# Mutating an antibody Fv against Haemophilus influenzae competence protein c

Target, competence protein c: MNKQIQRLAARNGLSQHLRWEMGQKPILHLQLTGHFEKTKTFLTALLANSSQLSVSRLQFIKPEDSPLQTEIIFQLDKETK

Starting heavy chain (HC) and light chain (LC), each numbered sequentially: VH: QVQLVQSGAEVKKPGSSVKVSCKASGGSIKSFNISWVRQAPGQGLEWMGWILLIFGVRNYAQKFQGRVIITADESSNTAYMELNSLKSEDTAVYYCAKAPIGTGPHVITLDPIRFDIWGQGTMVTVSS VL: DIVLTQTPLSLPVSLGDQASISCRSSQSLLDIDGNNVLHWYLQKPGQSPKLLIYKASNRASGVPDRFSGSGSGTDFTLKISRVEAEDLGVYFCSQSVSLIRITFGAGTKLELK

The two are predicted to dock like this:
């Protein structure tokens, strides 16, 4: 999962920082920095392929003099088949 | 005050597509999170996906991934839902609905999605 | 997906009665910010749904105070203190604890005896 996210971010020219919080449901904190249009492409692809993820937070931060920053918090859903 | 007005009822054959429109008034669609929700006759509600137009981000329910396309046109203040490869079980009333978004200085946050304004619904009937 | 189970499916009442509707979730609806992300809608016959309660207990704009919501985690209740004719219809609970997976309960029909 980390490698897939990192490859998708690199394909879109985005810096990324990811951090896991381990527990009963693992929580992934993802921060992206980069161009607005590339961030949109990344998010659309990521969300389309995230059958095991719940998105608990989606936040966009765009200060006047800075690139777009995007914060996403995921929880891994327990596989239920 | 914000209103969502949808296109009229449609009758379709299996295998075809339908595109339903949802025109907003009393606010700019750019500042909305717009969802599409359907309701088969005599049944409950089923969420299909949303669009957050200000960032051009779309998300679809897994059941509809690959068949649904949600779009919006800022200049006409209109959102659209296109459902492809129609089957008889797609017969339903289709609603567009608005969810609020959180805003602050230089920040937009997707608030937990709740539908505070609904369109009037569009009946789509799929029959041979 | 998170399954929401509503009980009862049909609730016959007389005008002026108190009514209580339950929504039980297959998973906790508590989000990372401490909100219970459970909402209630009313769909009157021939109409679109309308939001009544959001985040378990907050009344939407214009909703009379005879409507109240309570509960946390997996167990939620909508109460109507004195049923009026305009309150008749189908009540749905909905969750959006995940921003990308929104689900609804099957509904509870509030109808006259």
């Amino acid at each position: 999962m980390n490698k897939q996210i990192q490859r998708l971010a690199a394909r879109n020219g985005l810096s990324q920082h990811l951090r896991w919080e381990m527990g009963q449901k693992p929580i992934l904190h993802l921060q992206l920095t980069g161009h607005f249009e590339k961030t949109k492409t990344f998010l659309t692809a990521l969300l389309a392929n995230s059958s095991q993820l719940s998105v608990s937070r989606l936040q966009f931060i765009k200060p006047e003099d800075s690139p777009l920053q995007t914060e996403i918090i995921f929880q891994l859903d327990k596989e239920t088949k | 005050q914000v209103q969502l007005v949808q296109s009229g009822a449609e009758v379709k054959k299996p295998g075809s597509s339908v595109k339903v429109s949802c025109k907003a008034s009393g606010g700019s669609i750019k500042s909305f999170n717009i969802s599409w929700v359907r309701q088969a006759p005599g049944q409950g509600l089923e969420w299909m996906g949303w669009i957050l137009l200000i960032f051009g981000v779309r998300n679809y329910a897994q059941k509809f991934q690959g068949r649904v396309i949600i779009t919006a046109d800022e200049s006409s203040n209109t959102a659209y839902m296109e459902l492809n490869s129609l089957k008889s079980e797609d017969t339903a009333v289709y609603y567009c609905a608005k969810a609020p978004i959180g805003t602050g200085p230089h920040v937009i946050t997707l608030d937990p999605i709740r539908f505070d304004i609904w369109g009037q619904g569009t009946m789509v009937t799929v029959s041979s | 997906d998170i399954v929401l189970t509503q009980t009862p499916l049909s609730l016959p009442v007389s005008l002026g009665d108190q009514a209580s509707i339950s929504c039980r979730s297959s998973q906790s609806l508590l989000d990372i910010d401490g909100n219970n992300v459970l909402h209630w809608y009313l769909q009157k016959p021939g109409q679109s749904p309308k939001l009544l309660i959001y985040k378990a207990s907050n009344r939407a704009s214009g909703v009379p105070d005879r409507f109240s919501g309570s509960g946390s985690g997996t167990d939620f209740t909508l109460k109507i203190s004195r049923v009026e004719a305009e309150d008749l219809g189908v009540y749905f609970c909905s969750q959006s604890v995940s921003l990308i997976r929104i689900t609804f309960g099957a509904g509870t029909k509030l109808e006259l005896k």

All structures and outcomes here are predicted rather than measured, and real binding may differ.

## 1. What does LC S98N do in CDR-L3?

Result: Predicted binding is stronger, and this mutant becomes the current lead. Serine rests against target S54 and hydrogen-bonds to the backbone of target V55. Asparagine keeps both contacts and, probably through its longer reach, also bonds to the backbone of target L53, which LC R101 releases.

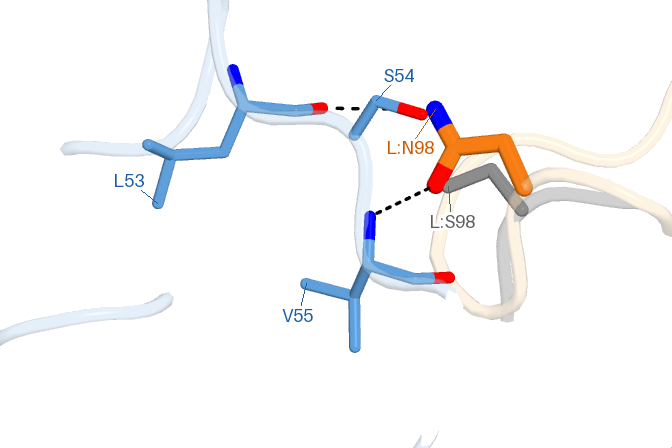
LC S98N beside target L53, S54 and V55, with the old side chain gray, the new one orange and target residues blue. The close-ups each come from a single predicted structure, whose polar contacts are dashed; the description keeps to bonds found in a majority of the models.

## 2. How does HC G56D fare in CDR-H2?

Result: Predicted affinity is about the same, so glycine stays. Glycine only grazes target K40, whereas aspartate lies against it and forms a salt bridge. The cost of stripping water from the charges may offset their attraction.

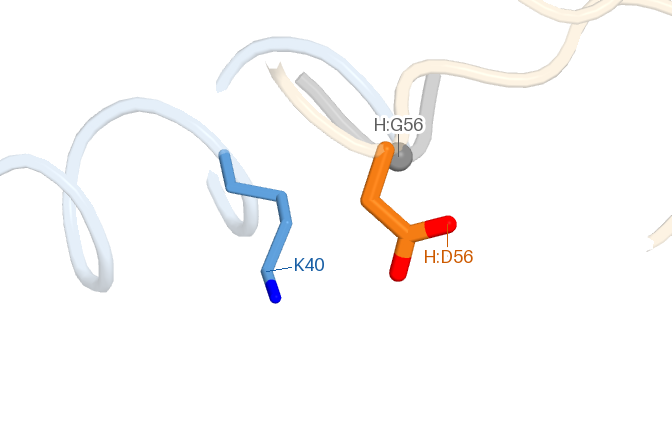
HC G56D beside target K40.

## 3. What follows from HC V107T in CDR-H3?

Result: The mutation is predicted to be tolerated, but is not adopted. Valine touches target Q59 and I61. The similarly shaped threonine keeps only I61, while HC T109 settles against target Q59, perhaps compensating.

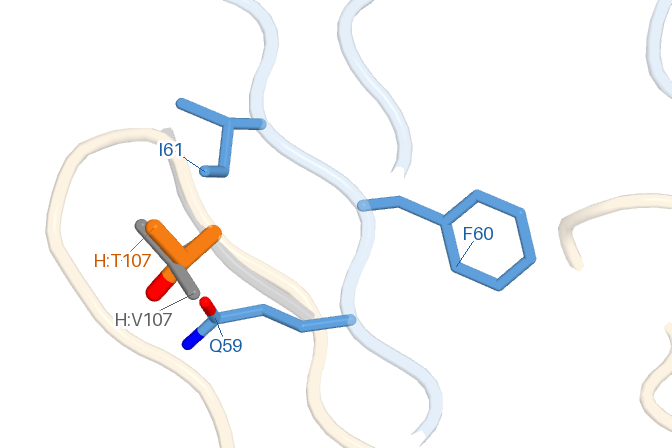
HC V107T with target Q59, F60 and I61.

## 4. What happens with LC I100L in CDR-L3?

Result: Predicted affinity decreases, and isoleucine stays. It fits against hydrophobic target residues L47, L53 and V55, whereas leucine, branched differently, misses L53 in this design, which may explain the loss. CDR-L1 contacts also shift: LC I32 trades target S56 and R57 for I27, and the LC L30 backbone bonds to target Q75.

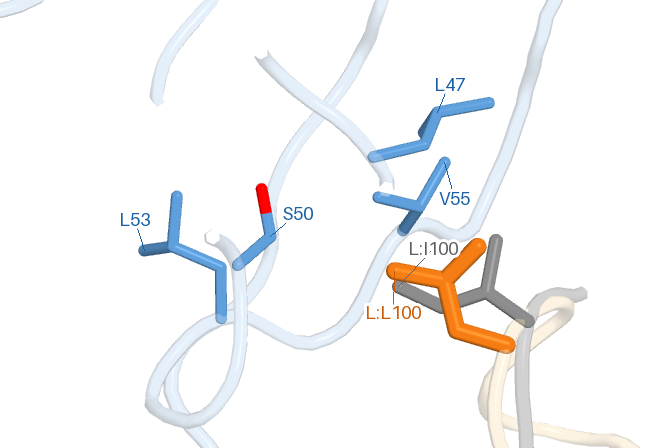
LC I100L with target L47, S50, L53 and V55.

## 5. How does LC L99W/I100V compare?

Result: Predicted binding is far weaker, and the mutant is discarded. In the current lead, LC L99 pairs its backbone with target V55 and lies along V55 to R57, beside the hydrophobic contacts of LC I100. The mutant cannot be placed reliably on the target. Tryptophan may crowd the strand, or valine may underfill its patch, but neither is tested alone.

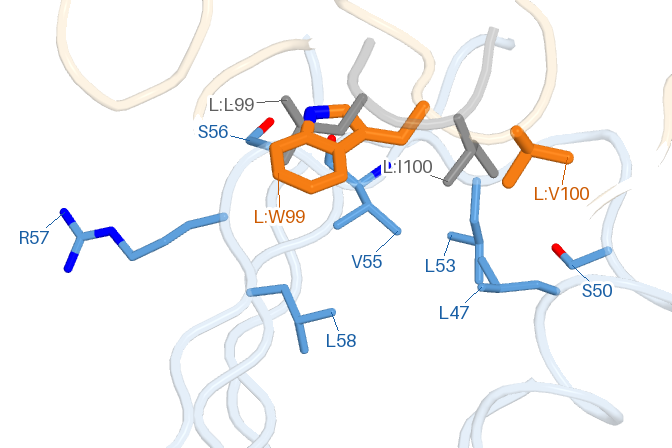
LC L99W/I100V with target L47, L53 and V55 to L58.

## 6. What is the effect of LC L99I?

Result: This mutation is predicted to be advantageous and joins the current lead. Isoleucine keeps leucine's backbone bond to target V55 and its contacts along V55 to R57. Elsewhere, HC T109 meets target R57, which LC I32 leaves while gaining target I27 and Q75. The unchanged local contacts do not explain the gain, though a β-branched residue may favor an extended backbone.

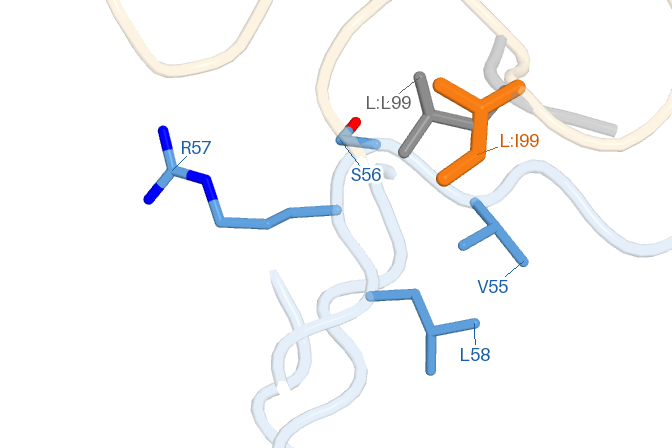
LC L99I along target V55 to L58.

## 7. What comes of combining HC F55I/G56D with LC I32F/D33T?

Result: Predicted affinity increases, and all four mutations carry forward. In CDR-H2, HC I55 touches target F36 as well as F60, which phenylalanine already reached, and HC D56 forms a salt bridge with target K40.

In CDR-L1, the larger LC F32 retains target I27, S56 and I73, adds R57, and meets Q75 through a backbone hydrogen bond instead of packing. LC T33 gives up aspartate's salt bridge to target R57. Broader nonpolar contact may help, but no single mutation can be credited, and HC G56D alone was neutral earlier.

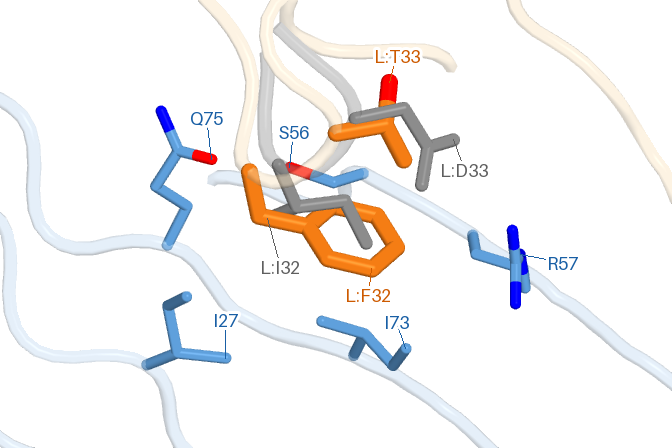
LC I32F/D33T with target I27, S56, R57, I73 and Q75.

## 8. What does HC I108V do in CDR-H3?

Result: Predicted binding is essentially unchanged, and isoleucine remains. The shorter valine loses side-chain packing with target F60 but keeps the backbone hydrogen bond to it, which seems the more important contact.

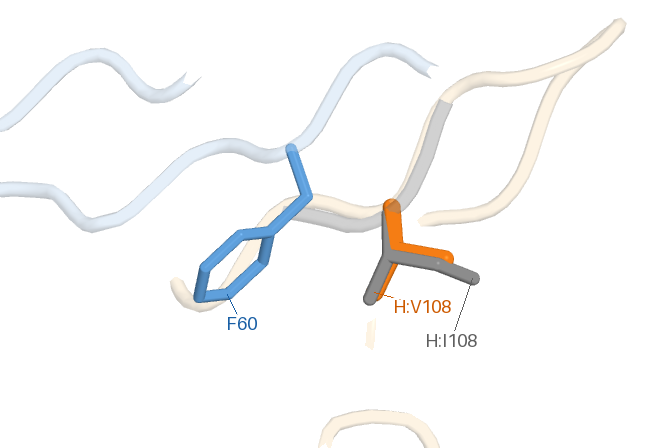
HC I108V beside target F60.

## 9. How does HC V107T fare on the current lead?

Result: It is again predicted to be tolerated, and valine stays. Of valine's partners, target Q59 and I61, threonine now keeps Q59, suggesting that this position need not touch both.

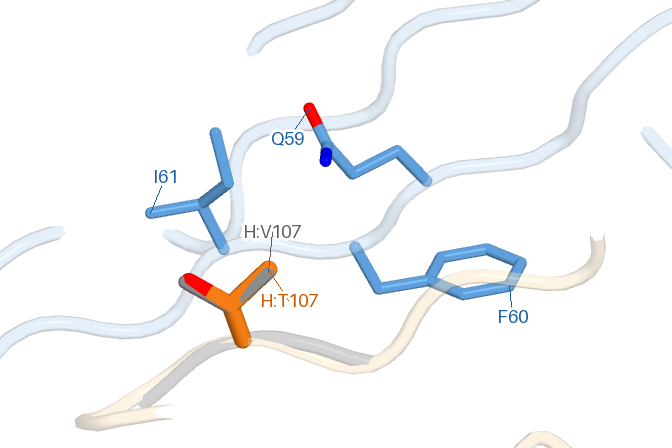
HC V107T near target Q59, F60 and I61.

## 10. What does LC I100L do in this background?

Result: Predicted affinity holds steady, and the mutation is not kept. Leucine now reaches target L47, L53 and V55, just as isoleucine does. HC V57 gains target L47, while LC I99 loses target S56. Set beside mutant 4, this suggests that covering the patch matters more than which isomer covers it.

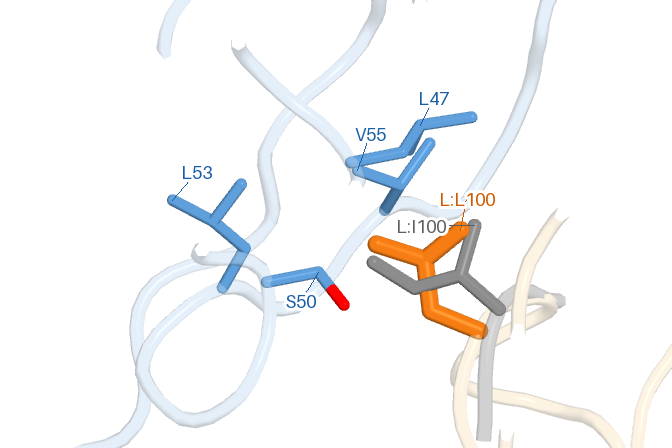
LC I100L near target L47, S50, L53 and V55.

## 11. What follows from HC D111E/P112A in CDR-H3?

Result: Predicted binding is stronger, making this mutant the current lead. Neither original residue touches the target consistently. The longer HC E111 lies against target R57 and forms a salt bridge, while HC A112 just brushes target S56. Reaching the arginine may help, as may freeing the loop from proline, but the effects cannot be separated.

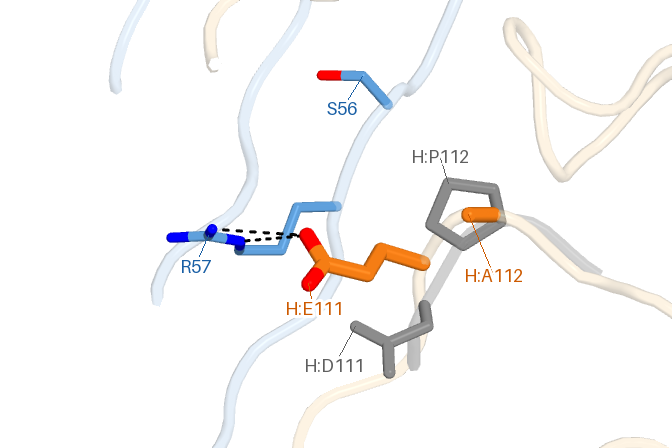
HC D111E/P112A with target S56 and R57.

## 12. How does HC H106W/E111Y compare?

Result: The pair is predicted to be tolerated, and the current lead stands. HC W106 keeps the backbone pairing with target K62 and contact with K62 and P63, but loses histidine's additional hydrogen bond. HC Y111 still leans on target R57 without a salt bridge. Contact with the arginine may therefore matter more than charge, unless the mutations offset each other.

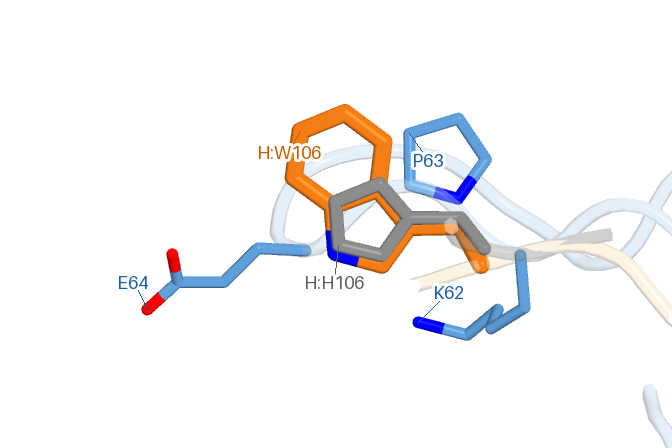
HC H106W with target K62, P63 and E64.

## 13. What does HC V107T do in the altered CDR-H3?

Result: There is little change in predicted affinity, so valine is retained. Threonine holds target Q59 and releases I61, while HC W50 and LC I99 lose touch with target L58. These contacts appear dispensable here.

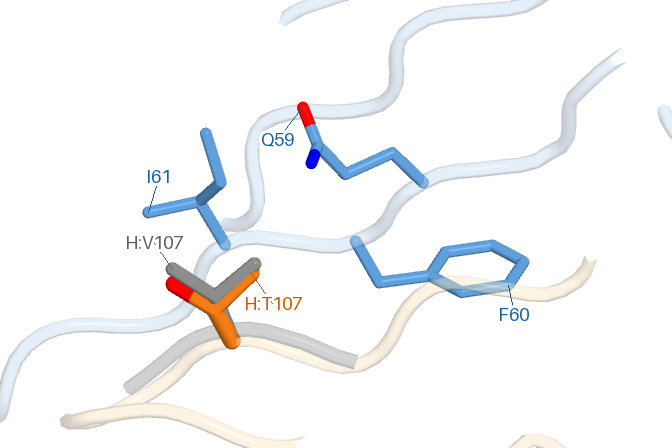
HC V107T beside target Q59, F60 and I61.

## 14. What is the effect of LC D31N in CDR-L1?

Result: Predicted binding is about equal, and aspartate stays. Both residues merely skim target Q75, so the charge probably contributes little.

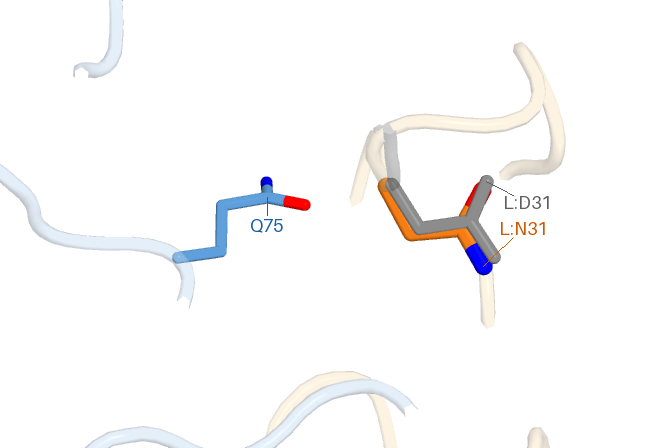
LC D31N beside target Q75.

## 15. What happens with LC V97A/N98Q?

Result: The pair is predicted to be damaging and is dropped. LC residue 97 makes only glancing contact either way. LC Q98 stays against target S54 but loses asparagine's bonds to the backbone of target L53 and V55. LC I100 also loses target L53, while LC R101 gains a bond to the target S50 backbone. Glutamine may be too long here, although the alanine could contribute.

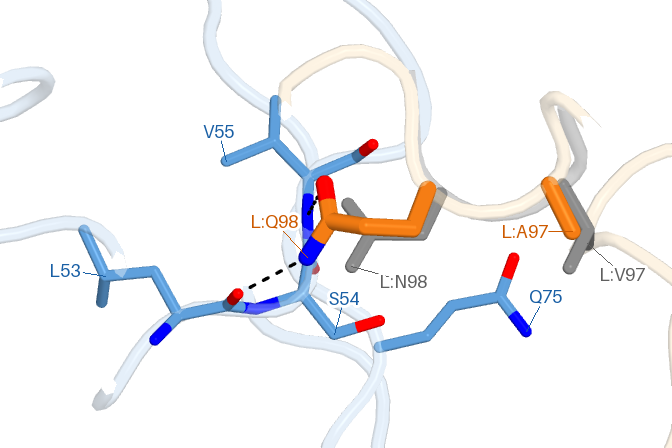
LC V97A/N98Q with target L53, S54, V55 and Q75.

## 16. How does LC R101T fare in CDR-L3?

Result: Predicted affinity hardly moves, and arginine remains. It hydrogen-bonds to target S50, whereas threonine makes no lasting contact, implying that this bond adds little.

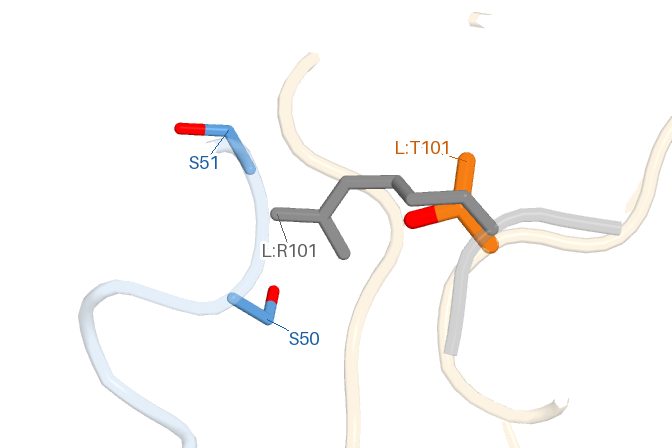
LC R101T with target S50 and S51.

## 17. What does HC I108V do on the current lead?

Result: The mutation is predicted to be tolerated and is not carried forward. Either residue pairs its backbone with target F60, consistent with a mainly backbone role.

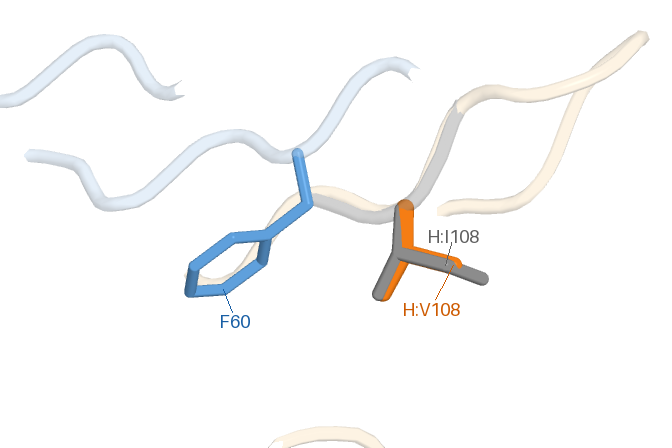
HC I108V near target F60.

## Which design comes out best?

Mutant 11 is the overall best, with far stronger predicted binding than the start. It carries HC F55I/G56D/D111E/P112A and LC I32F/D33T/S98N/L99I.

Final sequences: VH: QVQLVQSGAEVKKPGSSVKVSCKASGGSIKSFNISWVRQAPGQGLEWMGWILLIIDVRNYAQKFQGRVIITADESSNTAYMELNSLKSEDTAVYYCAKAPIGTGPHVITLEAIRFDIWGQGTMVTVSS VL: DIVLTQTPLSLPVSLGDQASISCRSSQSLLDFTGNNVLHWYLQKPGQSPKLLIYKASNRASGVPDRFSGSGSGTDFTLKISRVEAEDLGVYFCSQSVNIIRITFGAGTKLELK

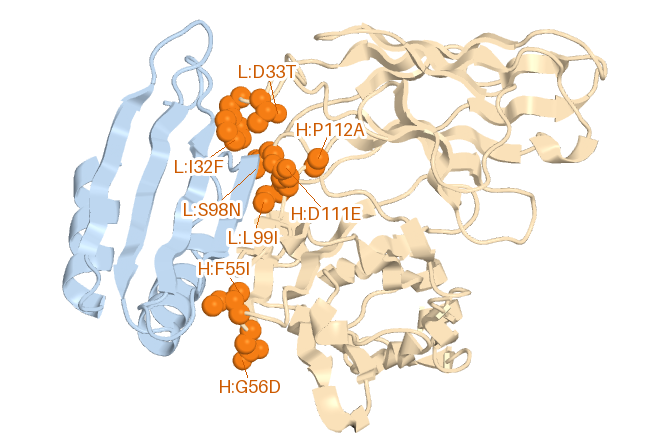
The final complex, with the target pale blue, the binder pale orange and side chains that differ from the start as orange spheres.

## What does this target want from a binder?

The predictions favor backbone pairing along target V55 to K62, supplied by LC I99 and by HC L110, I108 and H106. Two side-chain gains are isolated: asparagine at LC 98, which reaches the target backbone, and isoleucine at LC 99. LC 100 appears to need an aliphatic residue covering target L47, L53 and V55, which isoleucine does more consistently than leucine.

Other preferences come only from combined mutations: isoleucine at HC 55 against target F36 and F60, an aromatic ring at LC 32, and a side chain at HC 111 long enough to meet target R57, with alanine beside it. Individual charges seem less decisive, and conservative changes at HC 107 and 108 make little predicted difference.

The predictions disfavor tryptophan at LC 99 combined with valine at LC 100, glutamine at LC 98 combined with alanine at LC 97, and changes that pull LC 100 away from target L53.